# Fitting an antibody Fv to a DUF4286 family protein

The site on this DUF4286 family protein from Bacteroidota poses a problem of mixed chemistry. A strand presents hydrophobic side chains along with backbone groups that need hydrogen-bond partners. Acidic loops and a largely polar helical surface lie nearby, so an antibody must bury the greasy parts without stranding the charges.

Target sequence: MEVKESTANEMLYNVTVSIEPSLEPDWLLWMQTIHIPEVLKTQCFSRCVLSKVNGNEPNECTYSILYWAKDQVALNHYFNTYAEELQQQHKLRYDGNFVAFRTTMDLINTILA

Starting Fv: VH: QVQLVQSGGGVVQPGRSLKLSCLASGYKFRISFMNWVKQRPGRGLEWIGRILTRNSLTHYNQDFKDRFTISRDKSKNTLYLQMNSLRPEDTAVYYCARDSDEYIEDWGQGTLVTVSS VL: DIQMTQSPSTLSASVGDRVTITCKASENVDYKLSWYQQKPGKAPKLLIYGGKKLHTGVPSRFSGSGSGTDFTLTISSLQPDDFATYYCGQQSWERGTFGQGTKVEVK

Backbone model:
Amino acid sequence: MEVKESTANEMLYNVTVSIEPSLEPDWLLWMQTIHIPEVLKTQCFSRCVLSKVNGNEPNECTYSILYWAKDQVALNHYFNTYAEELQQQHKLRYDGNFVAFRTTMDLINTILA
Amino acid sequence: QVQLVQSGGGVVQPGRSLKLSCLASGYKFRISFMNWVKQRPGRGLEWIGRILTRNSLTHYNQDFKDRFTISRDKSKNTLYLQMNSLRPEDTAVYYCARDSDEYIEDWGQGTLVTVSS
Amino acid sequence: DIQMTQSPSTLSASVGDRVTITCKASENVDYKLSWYQQKPGKAPKLLIYGGKKLHTGVPSRFSGSGSGTDFTLTISSLQPDDFATYYCGQQSWERGTFGQGTKVEVK
């Protein structure tokens, strides 16, 4: 079977967002129907996983938005070409009601059970 | 409009303690990172640490971790810096600052602390 | 720890000059670099975030460029109001860092 080494160069891009609880339903709808699809439309990422972070405090409303980029070149292209505009769209809509942080990671391995 | 109004500074003797305050308005204080930044006279900006106001998650510059504590009171929309065992090199202007998206958007006016005999 | 190194430390310039200030990070910070302006006796204020995005109300003569570890702030035609100290900075999940500053002063 042919397995290309593209996964050896894969990058992960994680955005952690804590959103104001009263805006959580609106934010979830907008993220899933508008924002994440627009990020994926850039073709810099092959998929996205949106997860709610379980915490010790009620109403933390913290989410992980994890994207897969084929390699560093694709990730750099996203940052050079699309990231500013897309981050500003989120900022304009939710300013004063969120905190966000971004982490990039080298994908080391995917190990299946 | 976001405003960060600082108070609590002054002149103190070495070895004493001081608590600085930063009153926030114009945004949702309960969901932000709030930072403290030190600036010695004629010197640059030095990050002290920050607190996520929702749950008190804190991060510190290791140079300050043992003597300085960041806290907040959500009901009063107020950020605090507790400074203990003050030394002459702690003489500085101290700024509170807000960020939510990995850059500081708003700064307080600064509070002067002078540590001298 | 991320180190931020600005060049030059001090710059003498005249009104109308093109001014360029650089900032080097010891680690890749992607595009998460900001520029701040500070005048004597005043708090810093945000000029540029995300490497190149102008904050609301900042004159278009200011621009930012760069990514990764190397960043540049440019003032295309220096005005009297621009004599100040400039700082680069980054705010990541676990820490913040500032450059040592660049003072732009009248020649």

All structures and binding changes here are predictions from a computational model, not observations. Residues marked HC or LC belong to the antibody's heavy or light chain, and unmarked residues belong to the target. Numbering is sequential along each chain.

Each variant is built on the template, the best design so far. Its mutations carry forward only if it is predicted to bind better.

## HC Y103S + LC Q91E

HC Tyr103, in CDR-H3, hydrogen-bonds to Lys91, while LC Gln91, in CDR-L3, only grazes Phe101. The predicted call for this pair: binding is flat.

HC Ser103 finds no steady partner, and LC Glu91 remains peripheral. HC Asp101 gains a salt bridge to Lys91, which may offset the missing bond.

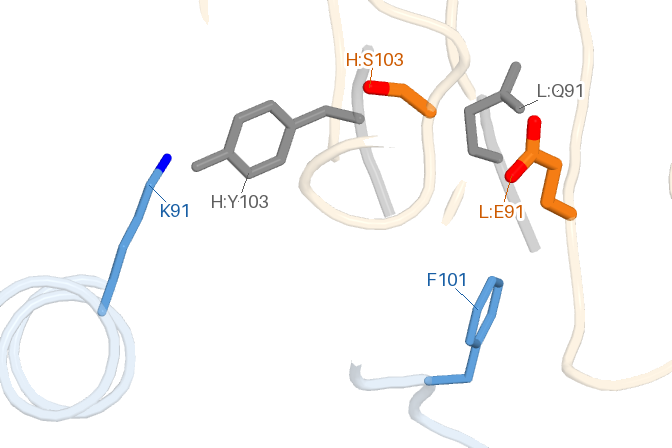
HC Y103S + LC Q91E near Lys91 and Phe101, with old side chains gray, new ones orange and target residues blue. In every panel, a dashed line is a polar contact in that particular model; some don't hold up in repeat predictions, and the text doesn't count them.

## HC S100E

HC Ser100, in CDR-H3, rests against Val99 and shares a backbone hydrogen bond with Ala100. For the S100E variant, we'd expect binding on par with the template's.

The glutamate keeps both contacts and reaches Lys91, Phe98 and the Gly96 backbone. Its salt bridge to Lys91 may be cancelled by repulsion from Asp95 and by lost packing around Phe101.

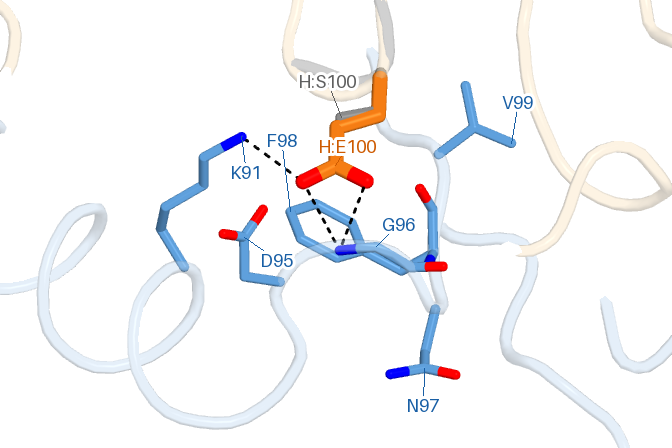
HC S100E with Lys91, Asp95, Gly96, Phe98 and Val99.

## HC Y103D

Aspartate replaces HC Tyr103, the hydrogen-bond partner of Lys91. Grafting Y103D onto the template leaves its predicted grip unchanged.

Despite its complementary charge, the aspartate makes no lasting target contact. The tyrosine's bond seems to be worth little, perhaps because water can replace it.

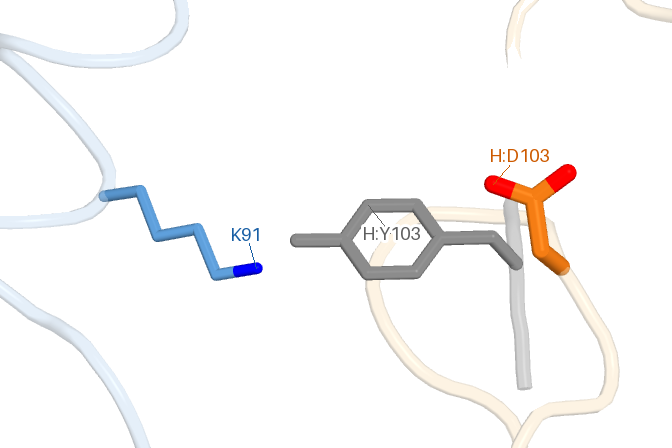
HC Y103D beside Lys91.

## HC D101Y + LC S92A

HC Asp101, in CDR-H3, touches Phe98 and forms a salt bridge with Arg102. LC Ser92, in CDR-L3, brushes Phe101. The model's call is that binding holds level.

HC Tyr101 lies against Lys91 and Phe98 and hydrogen-bonds to Asp95 and the Gly96 backbone, while LC Ala92 merely skims Arg102. The new contacts plausibly compensate for the lost salt bridge.

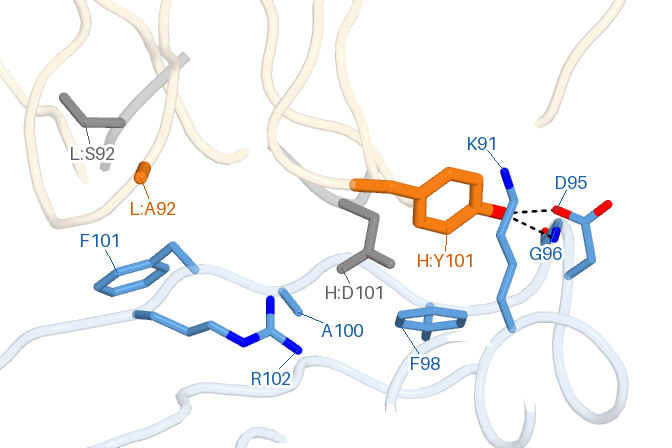
HC D101Y + LC S92A with Lys91, Asp95, Gly96, Phe98, Phe101 and Arg102.

## HC I31F + HC E105V

HC Ile31, in CDR-H1, nestles among Ser18, Ile19, Asn97 and Phe98. HC Glu105, in CDR-H3, pairs with Lys91 but sits near the like charge of Asp95. We'd expect this variant to bind more weakly than the template.

The model cannot place the complex reliably, so there are no new contacts to interpret. Either the added bulk or the lost charge could be responsible.

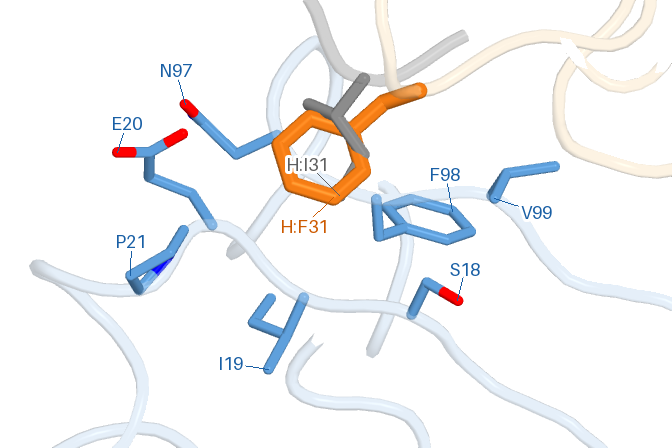
HC I31F with Ser18, Ile19, Asn97 and Phe98.

## HC R30F + LC D30V

HC Arg30, in CDR-H1, forms a salt bridge with Glu20, and LC Asp30, in CDR-L1, leans on Phe79. Grafting both mutations onto the template makes no difference to its modelled grip.

HC Phe30 hardly reaches Glu20, while LC Val30 contacts both Phe79 and Thr104. Either the salt bridge matters little or the extra packing balances its loss.

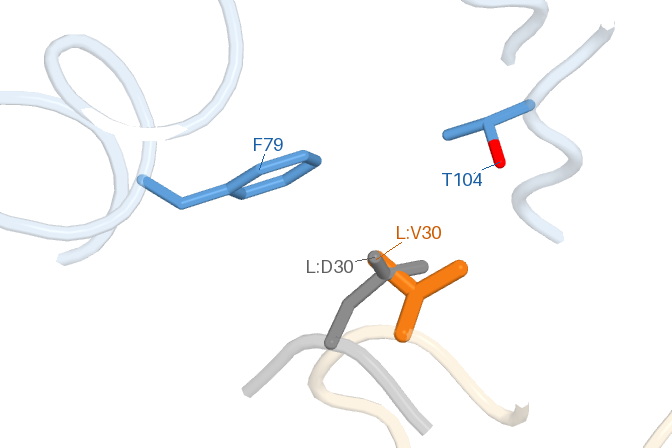
LC D30V with Phe79 and Thr104.

## HC R98K

HC Arg98, at the base of CDR-H3, has no stable contact with the target. The call for R98K: predicted binding stays put.

The lysine makes no steady contact either, as might be expected of a swap that keeps the charge at an unengaged position.

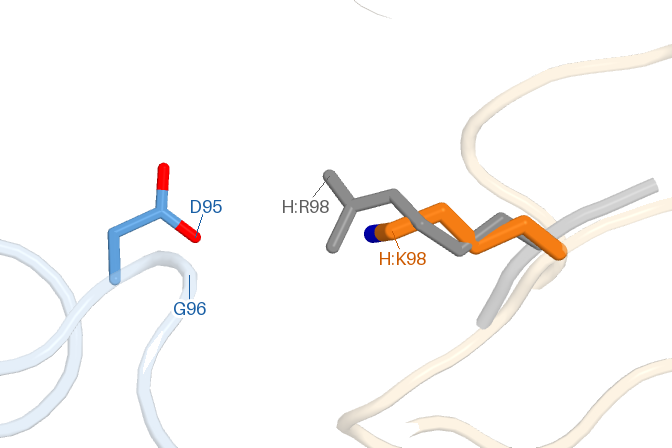
HC R98K with Asp95 and Gly96.

## HC Y103T + LC Y31F

HC Tyr103 bonds to Lys91. LC Tyr31, in CDR-L1, lies against the helix at Phe79 and Asn80, hydrogen-bonding to the latter. For this variant, we'd expect binding to match the template's.

HC Thr103 disengages, as serine and aspartate do there. LC Phe31 keeps the packing without the hydrogen bond, suggesting that neither tyrosine hydroxyl is essential.

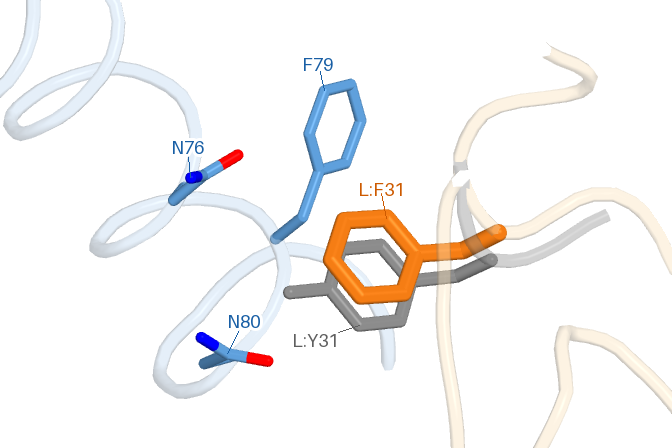
LC Y31F with Asn76, Phe79 and Asn80.

## LC S92K + LC W93N

In CDR-L3, LC Ser92 makes only glancing contact with Phe101, while LC Trp93 presses against it. Grafting this pair onto the template greatly improves its predicted grip. Both mutations carry forward into a new template.

LC Asn93 makes a backbone-to-backbone hydrogen bond with Arg102 and bonds to both the backbone and side chain of Thr104. LC Lys92 also rests against Thr104. Elsewhere, HC Leu57 reaches Phe101, HC Leu52 reaches Ser18 and HC Asn55 meets Glu60, while HC Glu105 loses its salt bridge to Lys91.

Removing the bulky indole may let the loop settle against the strand, where hydrogen bonds can fix its position. Neither mutation is tested alone, so the credit belongs to the pair.

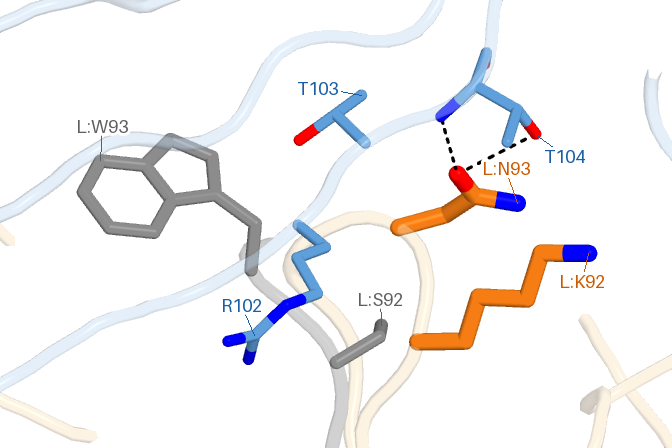
LC S92K + LC W93N with Arg102, Thr103 and Thr104, the old binder overlaid on the new pose.

## HC K28R

HC Lys28, in CDR-H1, hydrogen-bonds to Asn97. The computed call for K28R: binding is sharply down.

The arginine keeps that bond and adds packing and a salt bridge with Glu20. HC Leu52 loses Ser18 and LC Lys92 loses Thr104, but these small shifts do not readily explain so large a drop.

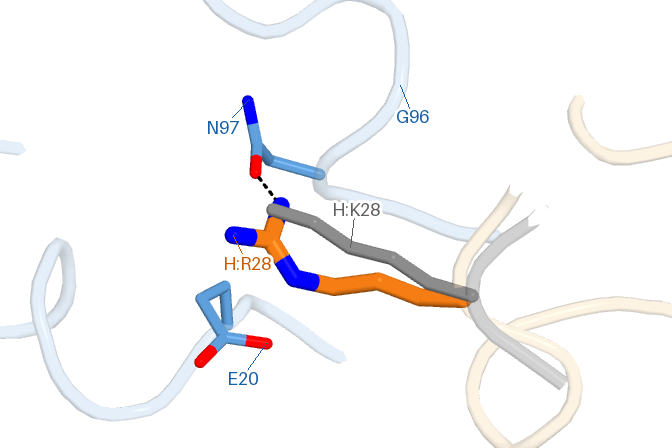
HC K28R with Glu20, Gly96 and Asn97.

## HC I31F

In this template, HC Ile31 sits against Glu20, Asn97 and Phe98. For I31F alone, we'd expect much weaker binding than the template's.

The ring adds Ser18, Ile19 and Val99 to its neighbors, but CDR-H2 pays for it: HC Leu52 leaves Ser18, HC Arg54 leaves Pro21, and HC Asn55 loses its hydrogen bond to Glu60. Phenylalanine may be too large to let both loops seat together, which would also fit the earlier result with HC I31F + HC E105V.

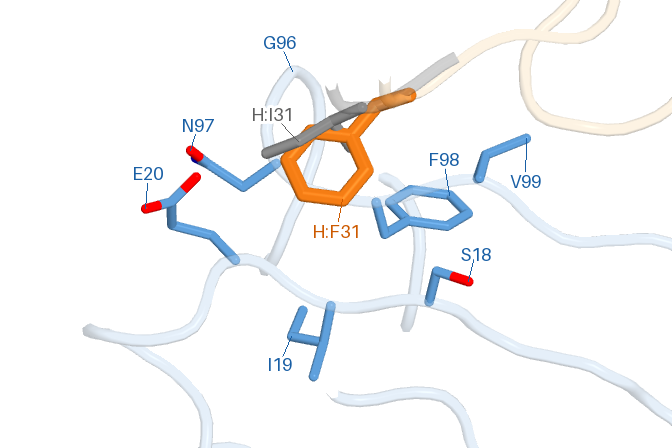
HC I31F with Ser18, Ile19, Glu20, Asn97, Phe98 and Val99.

## HC R50H + HC L52V

In CDR-H2, HC Arg50 just brushes Phe101, and HC Leu52 covers Ser18 and Val99. Grafting these mutations onto the template is predicted to loosen its grip.

Neither shorter side chain holds a target contact, and HC Phe33, HC Leu57 and HC His59 all lose Phe101. Uncovering this hydrophobic patch is the likely cost, though it cannot be assigned to either mutation alone.

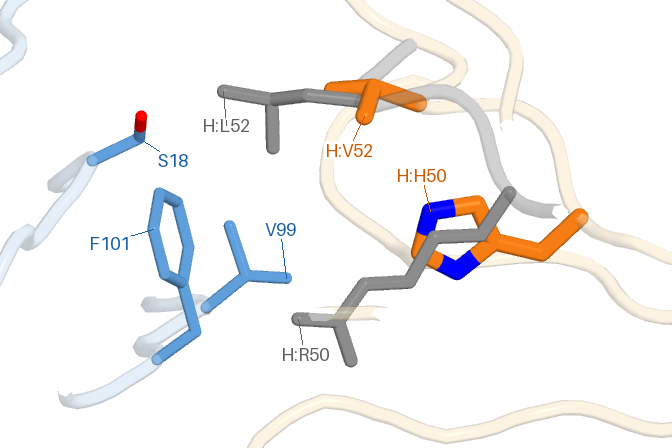
HC R50H + HC L52V with Ser18, Val99 and Phe101.

## HC N55K

HC Asn55, in CDR-H2, sits against Glu60 and hydrogen-bonds to it. The model's call for N55K: binding falls steeply.

The lysine forms a salt bridge with Glu60 and touches Glu57, yet its neighbors HC Leu52, HC Arg54 and HC Leu57 lose Ser18, Pro21 and Phe101, respectively. The compact asparagine probably positions the loop in a way that a long, flexible cation cannot.

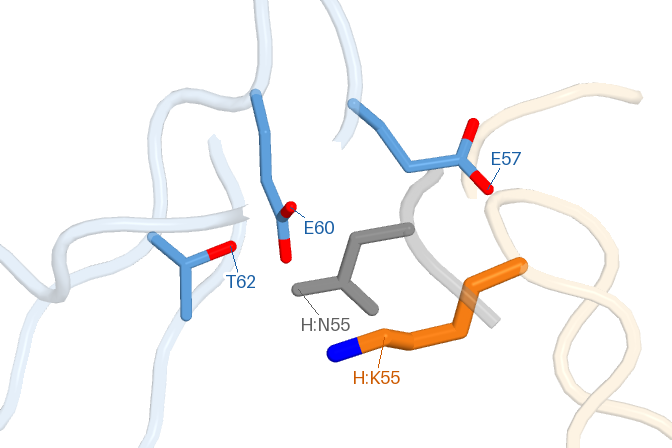
HC N55K with Glu57, Glu60 and Thr62.

## HC R30I

HC Arg30 still forms its salt bridge with Glu20. For the R30I variant, we'd expect binding about equal to the template's.

The isoleucine has no steady partner, and the other contacts hold. Together with the earlier phenylalanine here, this suggests that the salt bridge is dispensable.

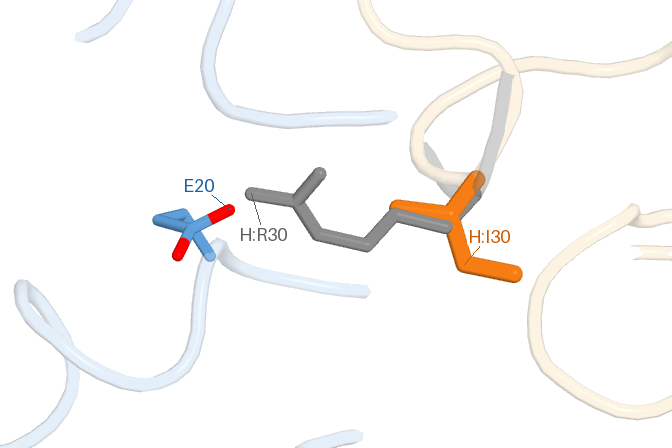
HC R30I beside Glu20.

## LC Y31V + LC Y49M

LC Tyr31 now lies along Ala83, Glu84 and Gln87, hydrogen-bonding to Gln87. The framework residue LC Tyr49 only grazes Lys91. Grafting in both mutations leaves the modelled grip much as it is.

LC Val31 retains only Ala83, and LC Met49 has no lasting contact. LC Lys32 picks up a hydrogen bond to Gln87, which may help explain why neither aromatic ring is missed.

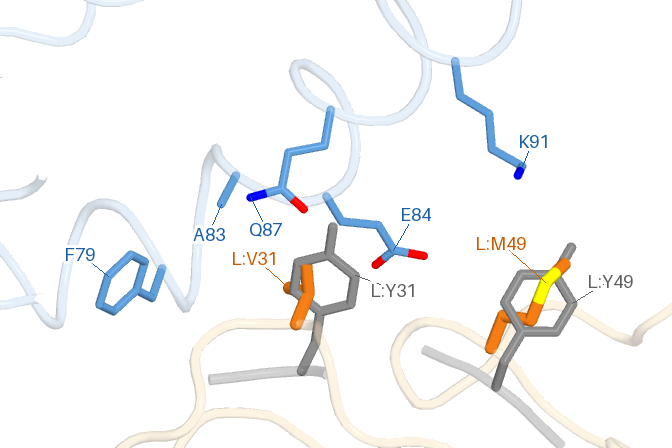
LC Y31V + LC Y49M with Ala83, Glu84, Gln87 and Lys91.

## HC S100V + HC E102T

HC Ser100 touches Val99 and bonds to the Ala100 backbone. HC Glu102, also in CDR-H3, lies against Phe101 and Arg102, holding the arginine by both a salt bridge and a hydrogen bond to its backbone. The predicted call: binding is far down.

HC Val100 keeps the Ala100 bond and contacts Phe98, but HC Thr102 only skims Ala100 and Arg102. LC Glu94 also loses a hydrogen bond to Thr103. Losing the glutamate's hold on Arg102 is a plausible cause, although the branched valine could contribute.

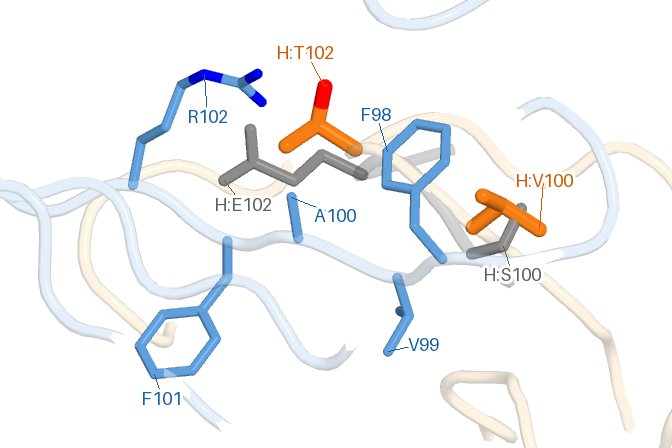
HC S100V + HC E102T with Phe98, Val99, Ala100, Phe101 and Arg102.

## LC Y31P

LC Tyr31 contacts the helix at Ala83, Glu84 and Gln87, with a hydrogen bond to Gln87. For the Y31P variant, we'd expect stronger binding than the template's. The mutation carries forward.

Proline keeps the packing without the hydrogen bond. LC Asn28 now reaches Phe79 and bonds to Asn80, and HC Lys28 gains a salt bridge with Glu20, while LC Lys92 lets go of Thr104. Since the valine variant brings no predicted gain, small size alone is an unlikely explanation. Proline may instead stiffen CDR-L1 in a shape that suits the helix.

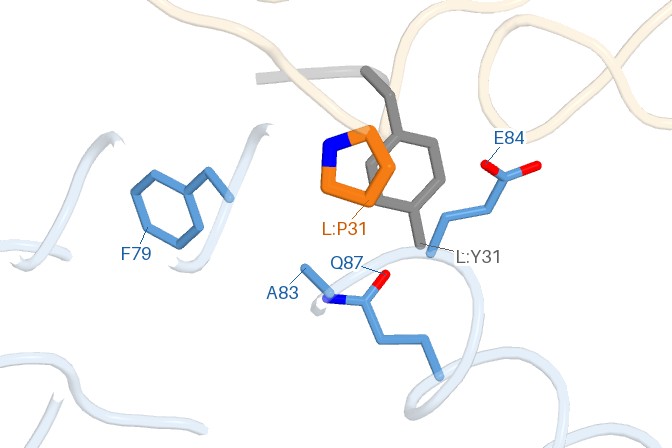
LC Y31P with Phe79, Ala83, Glu84 and Gln87.

## The resulting design

The best design overall carries LC Y31P + LC S92K + LC W93N, with the heavy chain unchanged. It is predicted to bind far better than the starting Fv, and its interface is modelled with confidence.

Final Fv: VH: QVQLVQSGGGVVQPGRSLKLSCLASGYKFRISFMNWVKQRPGRGLEWIGRILTRNSLTHYNQDFKDRFTISRDKSKNTLYLQMNSLRPEDTAVYYCARDSDEYIEDWGQGTLVTVSS VL: DIQMTQSPSTLSASVGDRVTITCKASENVDPKLSWYQQKPGKAPKLLIYGGKKLHTGVPSRFSGSGSGTDFTLTISSLQPDDFATYYCGQQKNERGTFGQGTKVEVK

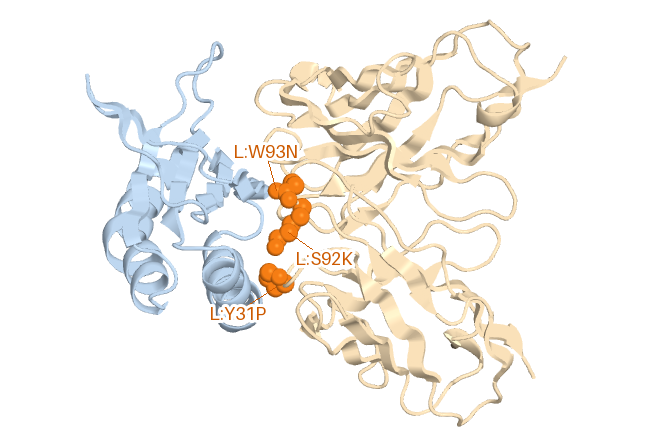
The final complex, with the target pale blue, the binder pale orange and side chains that differ from the start as orange spheres.

## What this target wants

The predictions favor a binder that follows the strand from Phe98 to Thr104 with both hydrogen bonds and packing. HC Ser100 and LC Asn93 pair with its backbone, and the small amide at LC 93, introduced alongside LC Lys92, also bonds to Thr104. An acidic side chain at HC 102 appears to suit Arg102. Val99 and Phe101 call for cover from HC Phe33, HC Leu52, HC Leu57 and HC His59.

Around that core, the model prefers lysine at HC 28, a moderately sized aliphatic residue at HC 31, asparagine at HC 55 facing Glu60, and proline at LC 31 against the helix. HC 30 and HC 103 tolerate varied replacements.

The predictions argue against aromatic bulk at HC 31, shortening HC 50 and HC 52 together, and the valine and threonine pair at HC 100 and HC 102. They also discourage chasing the acidic loops with new salt bridges: HC Arg28 and HC Lys55 each form one, and each is predicted to weaken binding greatly.